The target was a bacterial iron-only hydrogenase system regulator.

Target sequence: MDKRIGVIGIVIEEFESANKVNETLHDLASIIVGRMGIPRKERGISIISLIVEGSSDEISAMTGKLGKIIGVNVKSALTKKLEE

Starting minibinder: GKDDDEDEWAGRTQAREYELDEETGPVKFVAPVPVRPVEGLPQLVADVFADLVREYAPFLAVRVEARFVDGLLRVEVFLQTQAAAERNQ

Backbone model:
Amino acid sequence: MDKRIGVIGIVIEEFESANKVNETLHDLASIIVGRMGIPRKERGISIISLIVEGSSDEISAMTGKLGKIIGVNVKSALTKKLEE
Amino acid sequence: GKDDDEDEWAGRTQAREYELDEETGPVKFVAPVPVRPVEGLPQLVADVFADLVREYAPFLAVRVEARFVDGLLRVEVFLQTQAAAERNQ
């Protein structure tokens, strides 16, 4: 179906979970078109924002996988569907 | 590779790592994101980022501005502690 552009926001509250987040992002890198982060490693919080492009199902799967990681909080929002 | 992906993950350090304190004003992070122009995307990025900080890092004051510049999405994030923000009111 049509691709969507979305934003996924991630807060990592536990440093041990950062590796699992990394692995998940690497596994799903094909839908990530951009990312930025604000490292707070001495405070134990990292904030990551991703711009993703994929089907609604792909984006939901990513947020679901990320949200299952302990100490990781996720918010997402999608743009209007792409006109194609 | 994992070696290649580690550099991409280190995108969390695209800006220099800064320590926030009560004496300085907001620290600005700028991230150029290579995504094609999409209507509403800058607002969406700003809204999601601000919501994350408000909900999960309420000790920070945040302002996010995003717009397309030269074919890239430029995201500017201004951060400071809530204590510093109150002093600068």

All structures and binding effects described here were computed predictions, not experimental findings.

## Variant 1

The substitutions evaluated were D5->Q/V33->F/L52->E/V75->D, and the result was a looser predicted binder than the starting baseline. No reliable complex emerged. Binder L52 had rested against target G9, V11 and K75, and binder V75 against target M36. Placing carboxylates on these largely nonpolar surfaces was probably costly, although neither substitution was isolated.

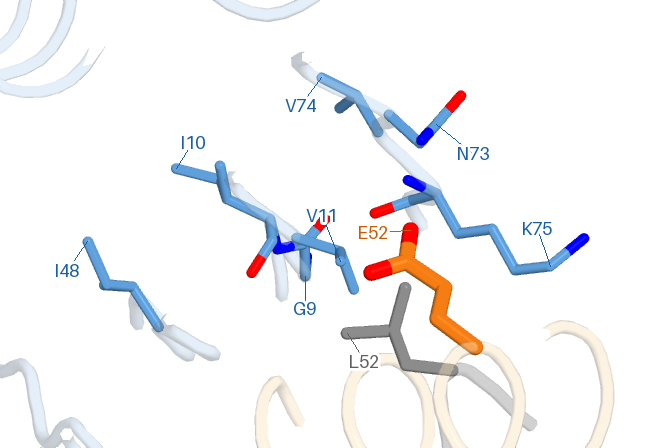
L52->E overlaid on the baseline pose, with the old side chain gray, the new one orange, and target residues including G9, V11 and K75 blue. Only one of the repeated predictions is pictured each time, with dashes for its possible hydrogen bonds; a bond that most other predictions lack is treated as absent in the text.

## Variant 2

The binder was changed by R12->D/L41->I/V48->L/L52->P, and predicted binding was impaired. Its placement became uncertain. Three substitutions fell in the first helix, which had covered target I5, V7, G9 and V11. Proline lacks the amide hydrogen needed for helical hydrogen bonding, making P52 a plausible cause.

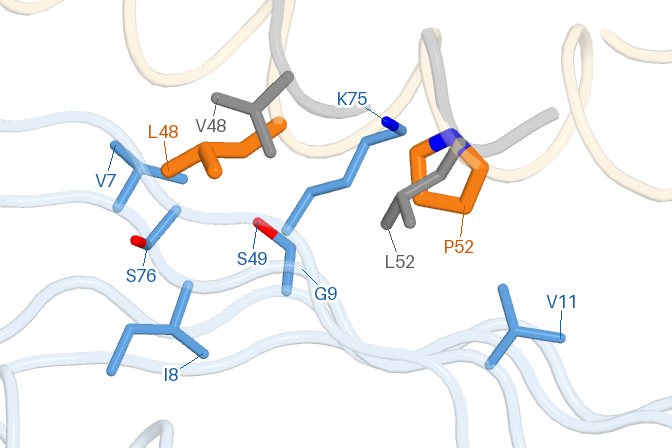
L52->P and V48->L overlaid on the baseline pose, near target V7, V11 and K75.

## Variant 3

If D4->R/V33->F was made, binding was predicted to be far better. On the binder's third strand, F33 kept valine's contacts with target G34 and I51 and also reached target R35. Binder V48 and Y56 gained contact with target K75, while position 4 had no lasting partner before or after. The ring's broader coverage seemed the likelier explanation, though the two effects were not separated. This variant became the baseline.

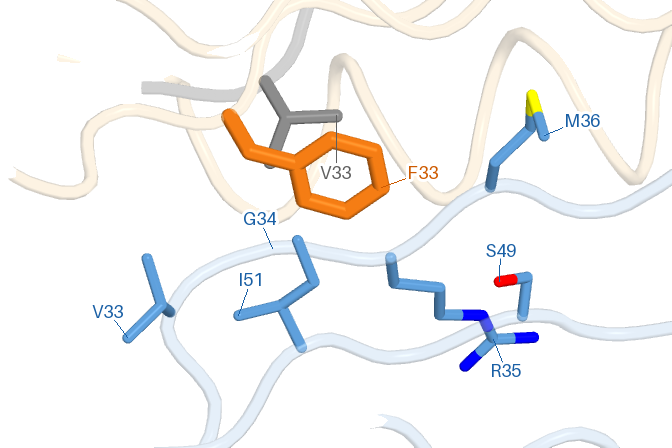
V33->F beside target G34, R35 and I51.

## Variant 4

Under Y18->F/D21->T, the modelled interface became neither stronger nor weaker. Binder position 18, on the second strand, went from grazing target R40 to grazing P39, and loop position 21 stayed unengaged. Both appeared peripheral, and the baseline was kept.

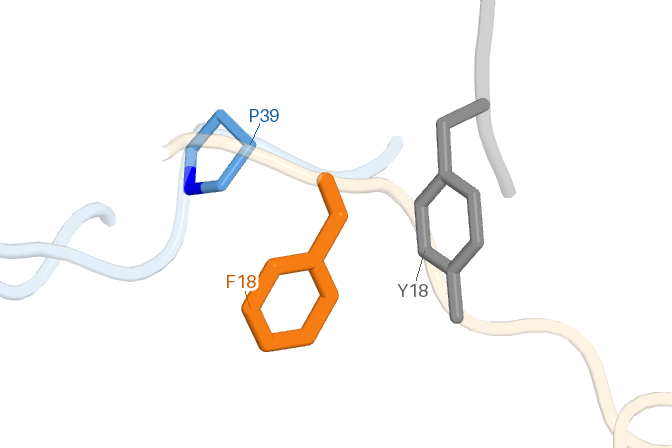
Y18->F near target P39, with the old binder overlaid on the new pose.

## Variant 5

Relative to the baseline, E39->D/F49->I/L52->Q/Y56->L was predicted to bind far worse. No dependable binding mode was found. Binder F49, L52 and Y56 had formed a helical face across target I38, I47, V11 and K75. Losing both rings and making the leucine polar probably undermined that packing.

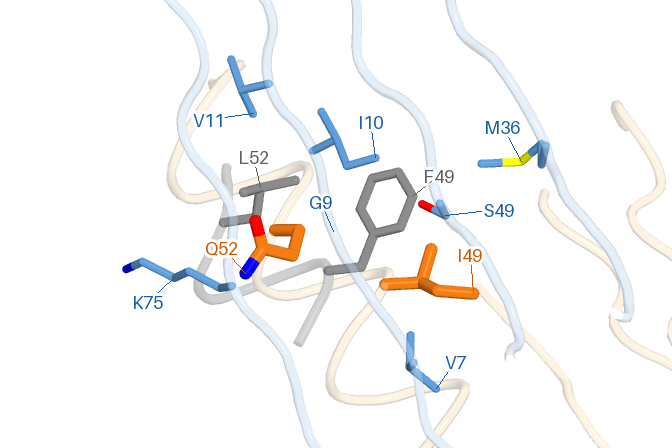
L52->Q and F49->I near target V11, M36, S49 and K75.

## Variant 6

Evaluation of D7->A/W9->A/V38->A/F59->D gave a tighter predicted binder than the baseline. Binder loop residue F59 had leaned on target I45, whereas D59 formed salt bridges with target R40 and R43. Binder A38 met target I5 instead of T79 and L82. Neither D7 nor W9 had held a steady contact in the baseline.

The binder also shifted, and its Q14 and R16 formed backbone hydrogen bonds to the target strand bearing R35 and G37. Charge pairing and strand pairing may both have helped. All four substitutions were carried forward.

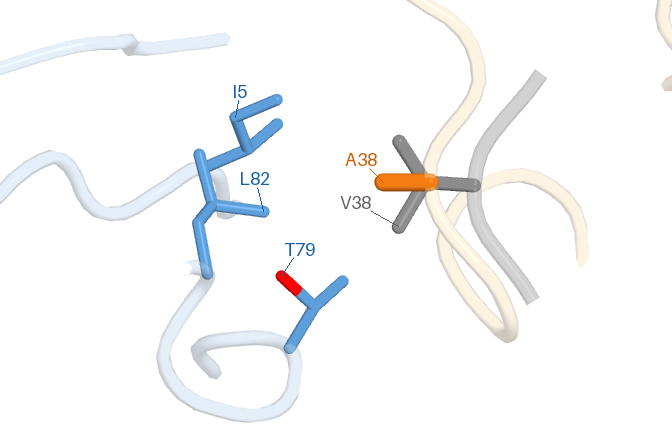
V38->A among target I5, T79 and L82.

## Variant 7

The binder received V45->E/L79->R, and a decline in predicted binding followed. Helix residue V45 had nestled against target V7 and I51; glutamate hydrogen-bonded to target S49 but gave up V7. On the binder's fifth strand, R79 lost leucine's contact with target I38. The new bond apparently did not repay the introduction of charge at hydrophobic sites.

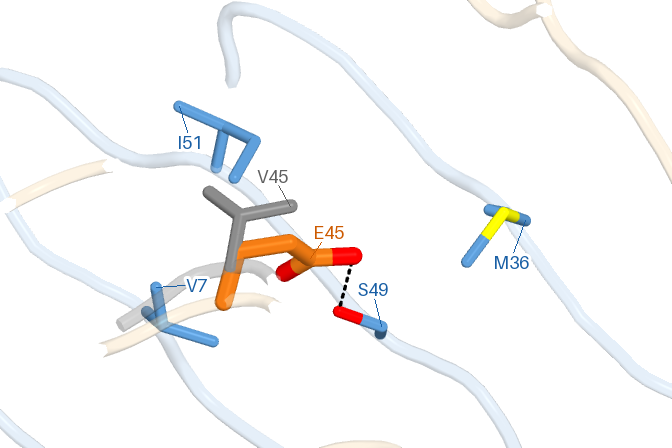
V45->E near target V7, S49 and I51.

## Variant 8

If E17->V was made, binding was expected to be comparable. This second-strand position exchanged a salt bridge with target R35 for glancing contact with G37 and P39. The bridge probably contributed little, as is common when water competes for charged groups. The baseline stood.

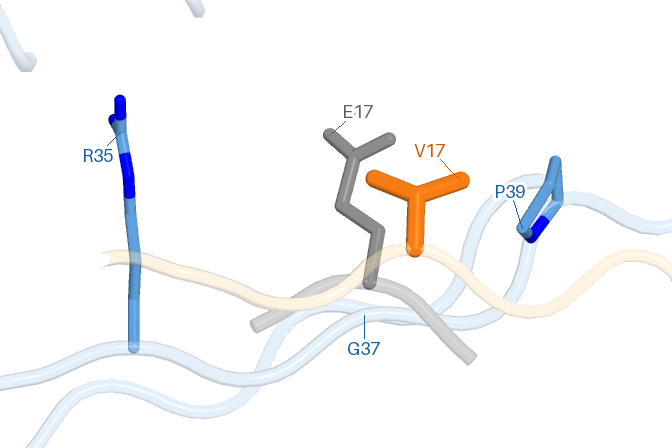
E17->V near target R35, G37 and P39.

## Variant 9

Under D5->V, the predicted interface became far stronger. Aspartate had lacked a stable partner, and valine only brushed target G37 and I38, but the surrounding first strand engaged. Binder D3 formed a salt bridge with target R40, binder R4 met target P39, and binder E6 made a backbone hydrogen bond with target G37. The backbone bonds from binder Q14 and R16 disappeared.

Valine favors extended strands much more than aspartate does, so it may have helped the first strand replace the second as the target's partner. This variant became the baseline.

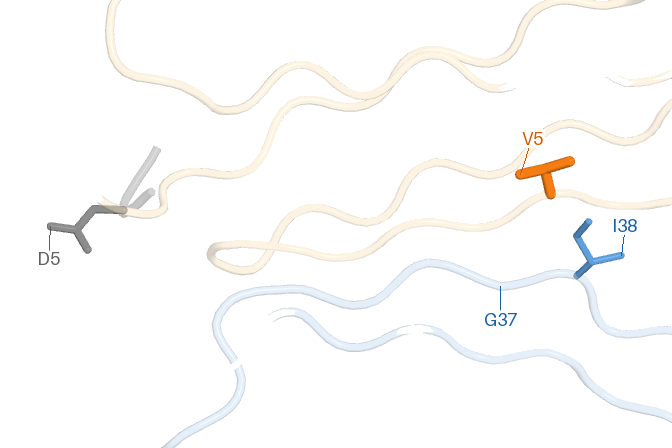
D5->V near target G37 and I38, with the old binder overlaid on the new pose.

## Variant 10

Compared with the baseline, L60->A bound far worse in the prediction. Leucine, on the fourth strand, had lain against target R40, a contact alanine did not sustain. The binder moved, and its D3, R4 and E6 lost their new interactions. L60 therefore seemed to brace the wider arrangement.

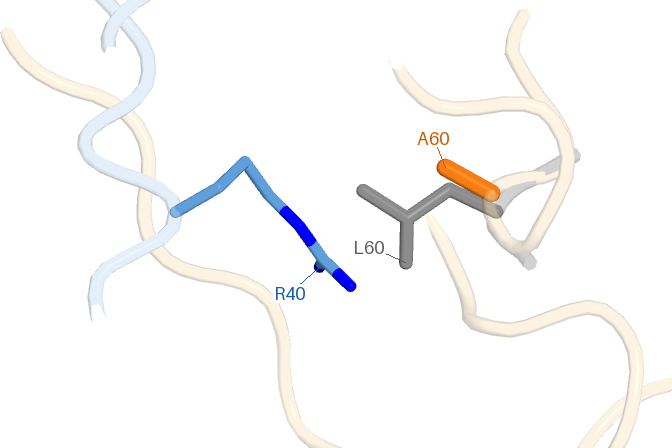
L60->A beside target R40.

## Variant 11

The pair evaluated was P34->A/L60->F, and it gave a looser predicted binder. Binder position 34 still skimmed target V33, and F60 still rested on target R40. These contacts did not explain the decline.

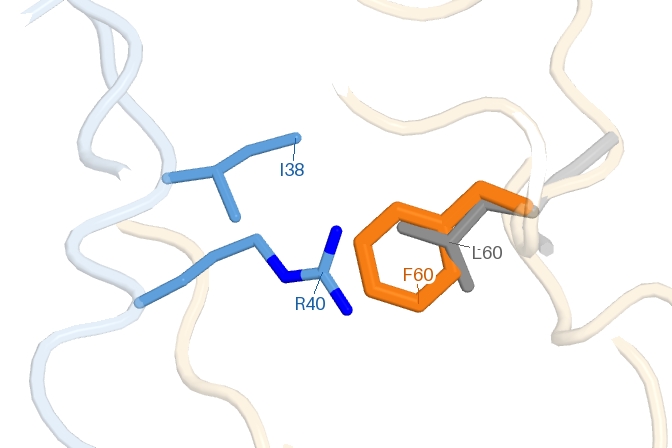
L60->F near target I38 and R40.

## Variant 12

The binder was changed by A7->M/V35->I/R36->Y/L60->G, and predicted binding was severely impaired. It could no longer be placed reliably. Binder V35 had covered target V33 and I51, and binder R36 had paired with target E53. Given the alanine result, removing the L60 side chain was a likely contributor.

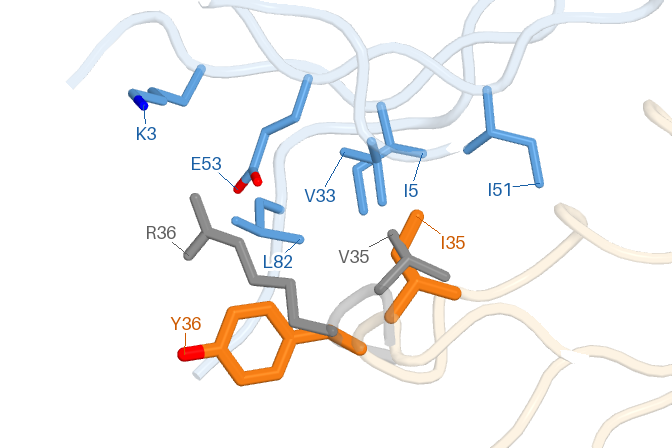
R36->Y and V35->I near target I5, V33, I51 and E53.

## Variant 13

If L44->M was introduced, predicted binding remained comparable. In the first helix, methionine kept leucine's contacts with target A77, L78 and T79 and added V7, while binder L41 lost target G6. Either hydrophobic side chain apparently served, and leucine was retained.

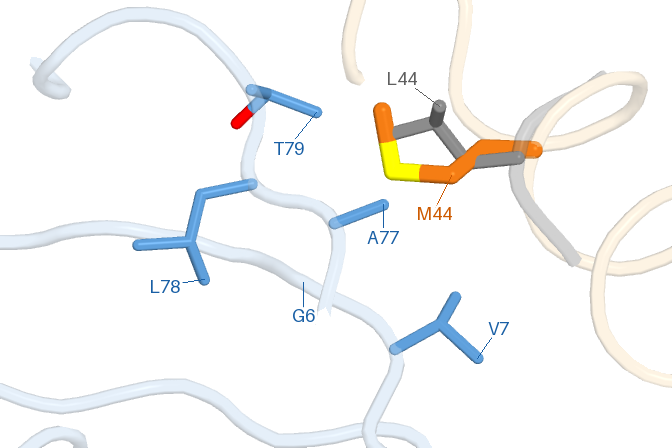
L44->M against target V7, A77, L78 and T79.

## Variant 14

Under L60->E, the modelled interface became far weaker. Glutamate stayed against target R40 and added salt bridges to R40 and R43. However, binder D3 and A57 lost target R40, and binder R4 lost target P39. With binder D3 and D59 already serving this basic patch, another acid may have competed with them.

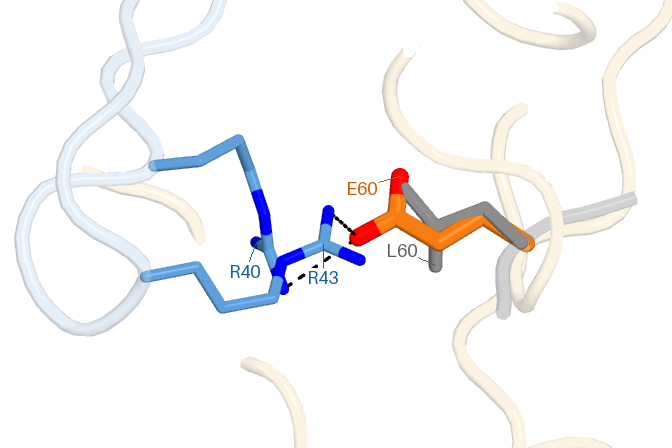
L60->E beside target R40 and R43.

## Variant 15

Relative to the baseline, A7->M/Y56->F was expected to bind far worse. Without the hydroxyl, binder position 56 kept target V11 and E13 but lost N73. Binder M7 pressed on target M36, which alanine had only grazed, while binder E8 and F33 lost packing against target R35. The missing hydroxyl, a crowded first strand, or both could have been responsible.

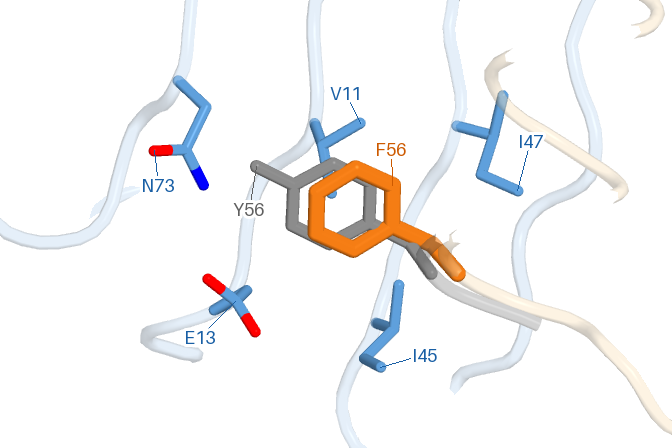
Y56->F near target V11, E13 and N73.

## Variant 16

The set evaluated was A38->L/L52->P/Y56->R/L60->F, and the result was a much looser predicted binder. Yet several contacts were added: binder L38 reached target T79 and L82, R56 formed a salt bridge with target E13, and F60 spread onto target R43 and I45. Binder P52 lost target I47, and D3 lost its bridge to target R40. Helix strain from proline may have outweighed the additions.

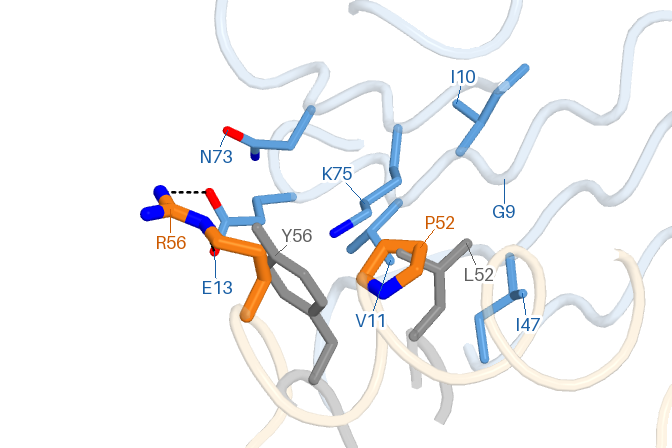
L52->P and Y56->R near target V11, E13, I47 and K75.

## Variant 17

The binder was changed by R36->P, with no net effect on predicted binding. Proline touched target I5 and E53 but gave up arginine's salt bridge to E53, which thus seemed dispensable. This loop apparently accommodated proline, but the substitution was not adopted.

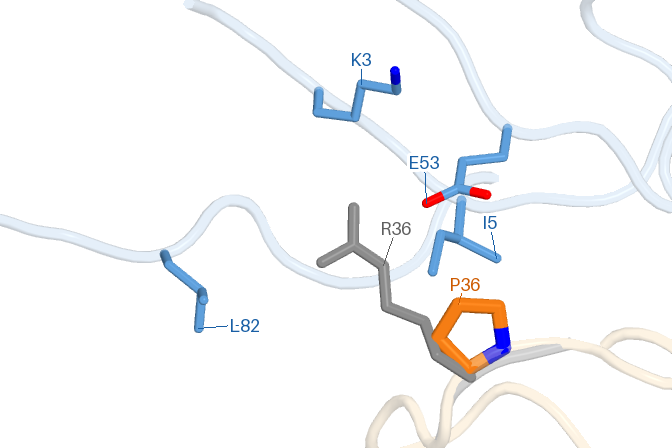
R36->P near target I5 and E53.

## Variant 18

If E6->H was made, binding was expected to be about the same. Histidine lost glutamate's packing against target P39 but preserved the backbone hydrogen bond to target G37, suggesting that the main chain mattered more here. The baseline was unchanged.

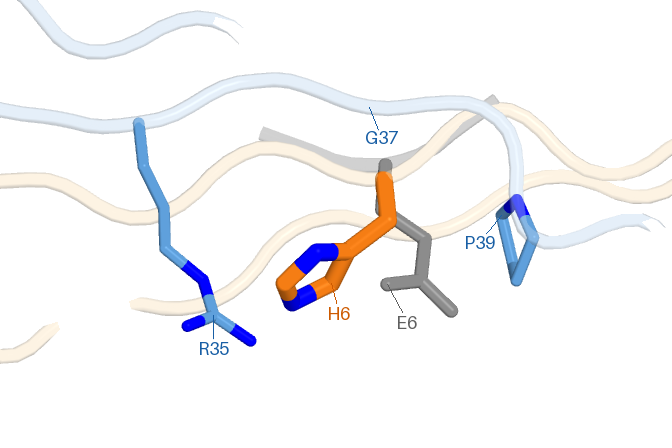
E6->H near target R35, G37 and P39.

## What the predictions favored

Variant 9 was the best overall, with far better predicted binding than the start. It carried D4->R/D5->V/D7->A/W9->A/V33->F/V38->A/F59->D.

Final sequence: GKDRVEAEAAGRTQAREYELDEETGPVKFVAPFPVRPAEGLPQLVADVFADLVREYAPDLAVRVEARFVDGLLRVEVFLQTQAAAERNQ

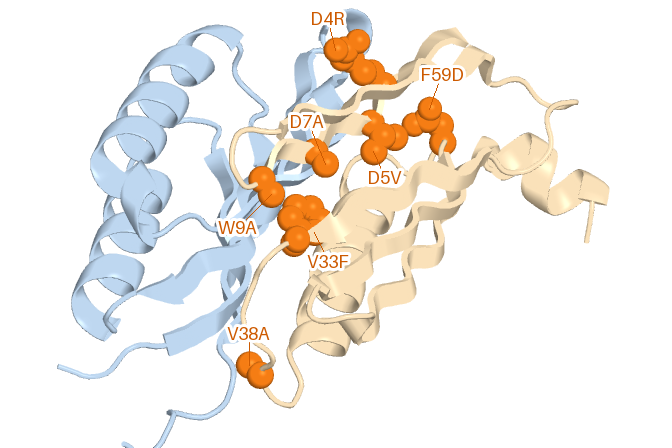
The final complex, with the target pale blue, the binder pale orange, and side chains that differ from the start as orange spheres.

The predictions favored hydrophobic coverage of the target's sheet, supplied by binder L41, L44, V45, V48, F49, L52 and Y56 along the helix, with aromatic F33 and nonpolar V75 and V77 alongside. They also favored valine at binder position 5, in a strand whose E6 and E8 backbones paired with target G37 and R35. The target's R40 and R43 patch was best served by acidic binder D3 and D59 together with leucine at position 60.

Binder positions 17, 36, 44 and 6 each tolerated the replacement tried. The clearest choices to avoid were alanine and glutamate at position 60. Combined substitutions also argued against proline or polar residues at 52, charges at 45, 75 and 79, methionine at 7, and replacing Y56. Added contacts or salt bridges did not raise predicted affinity when the first strand's hold on the target loosened.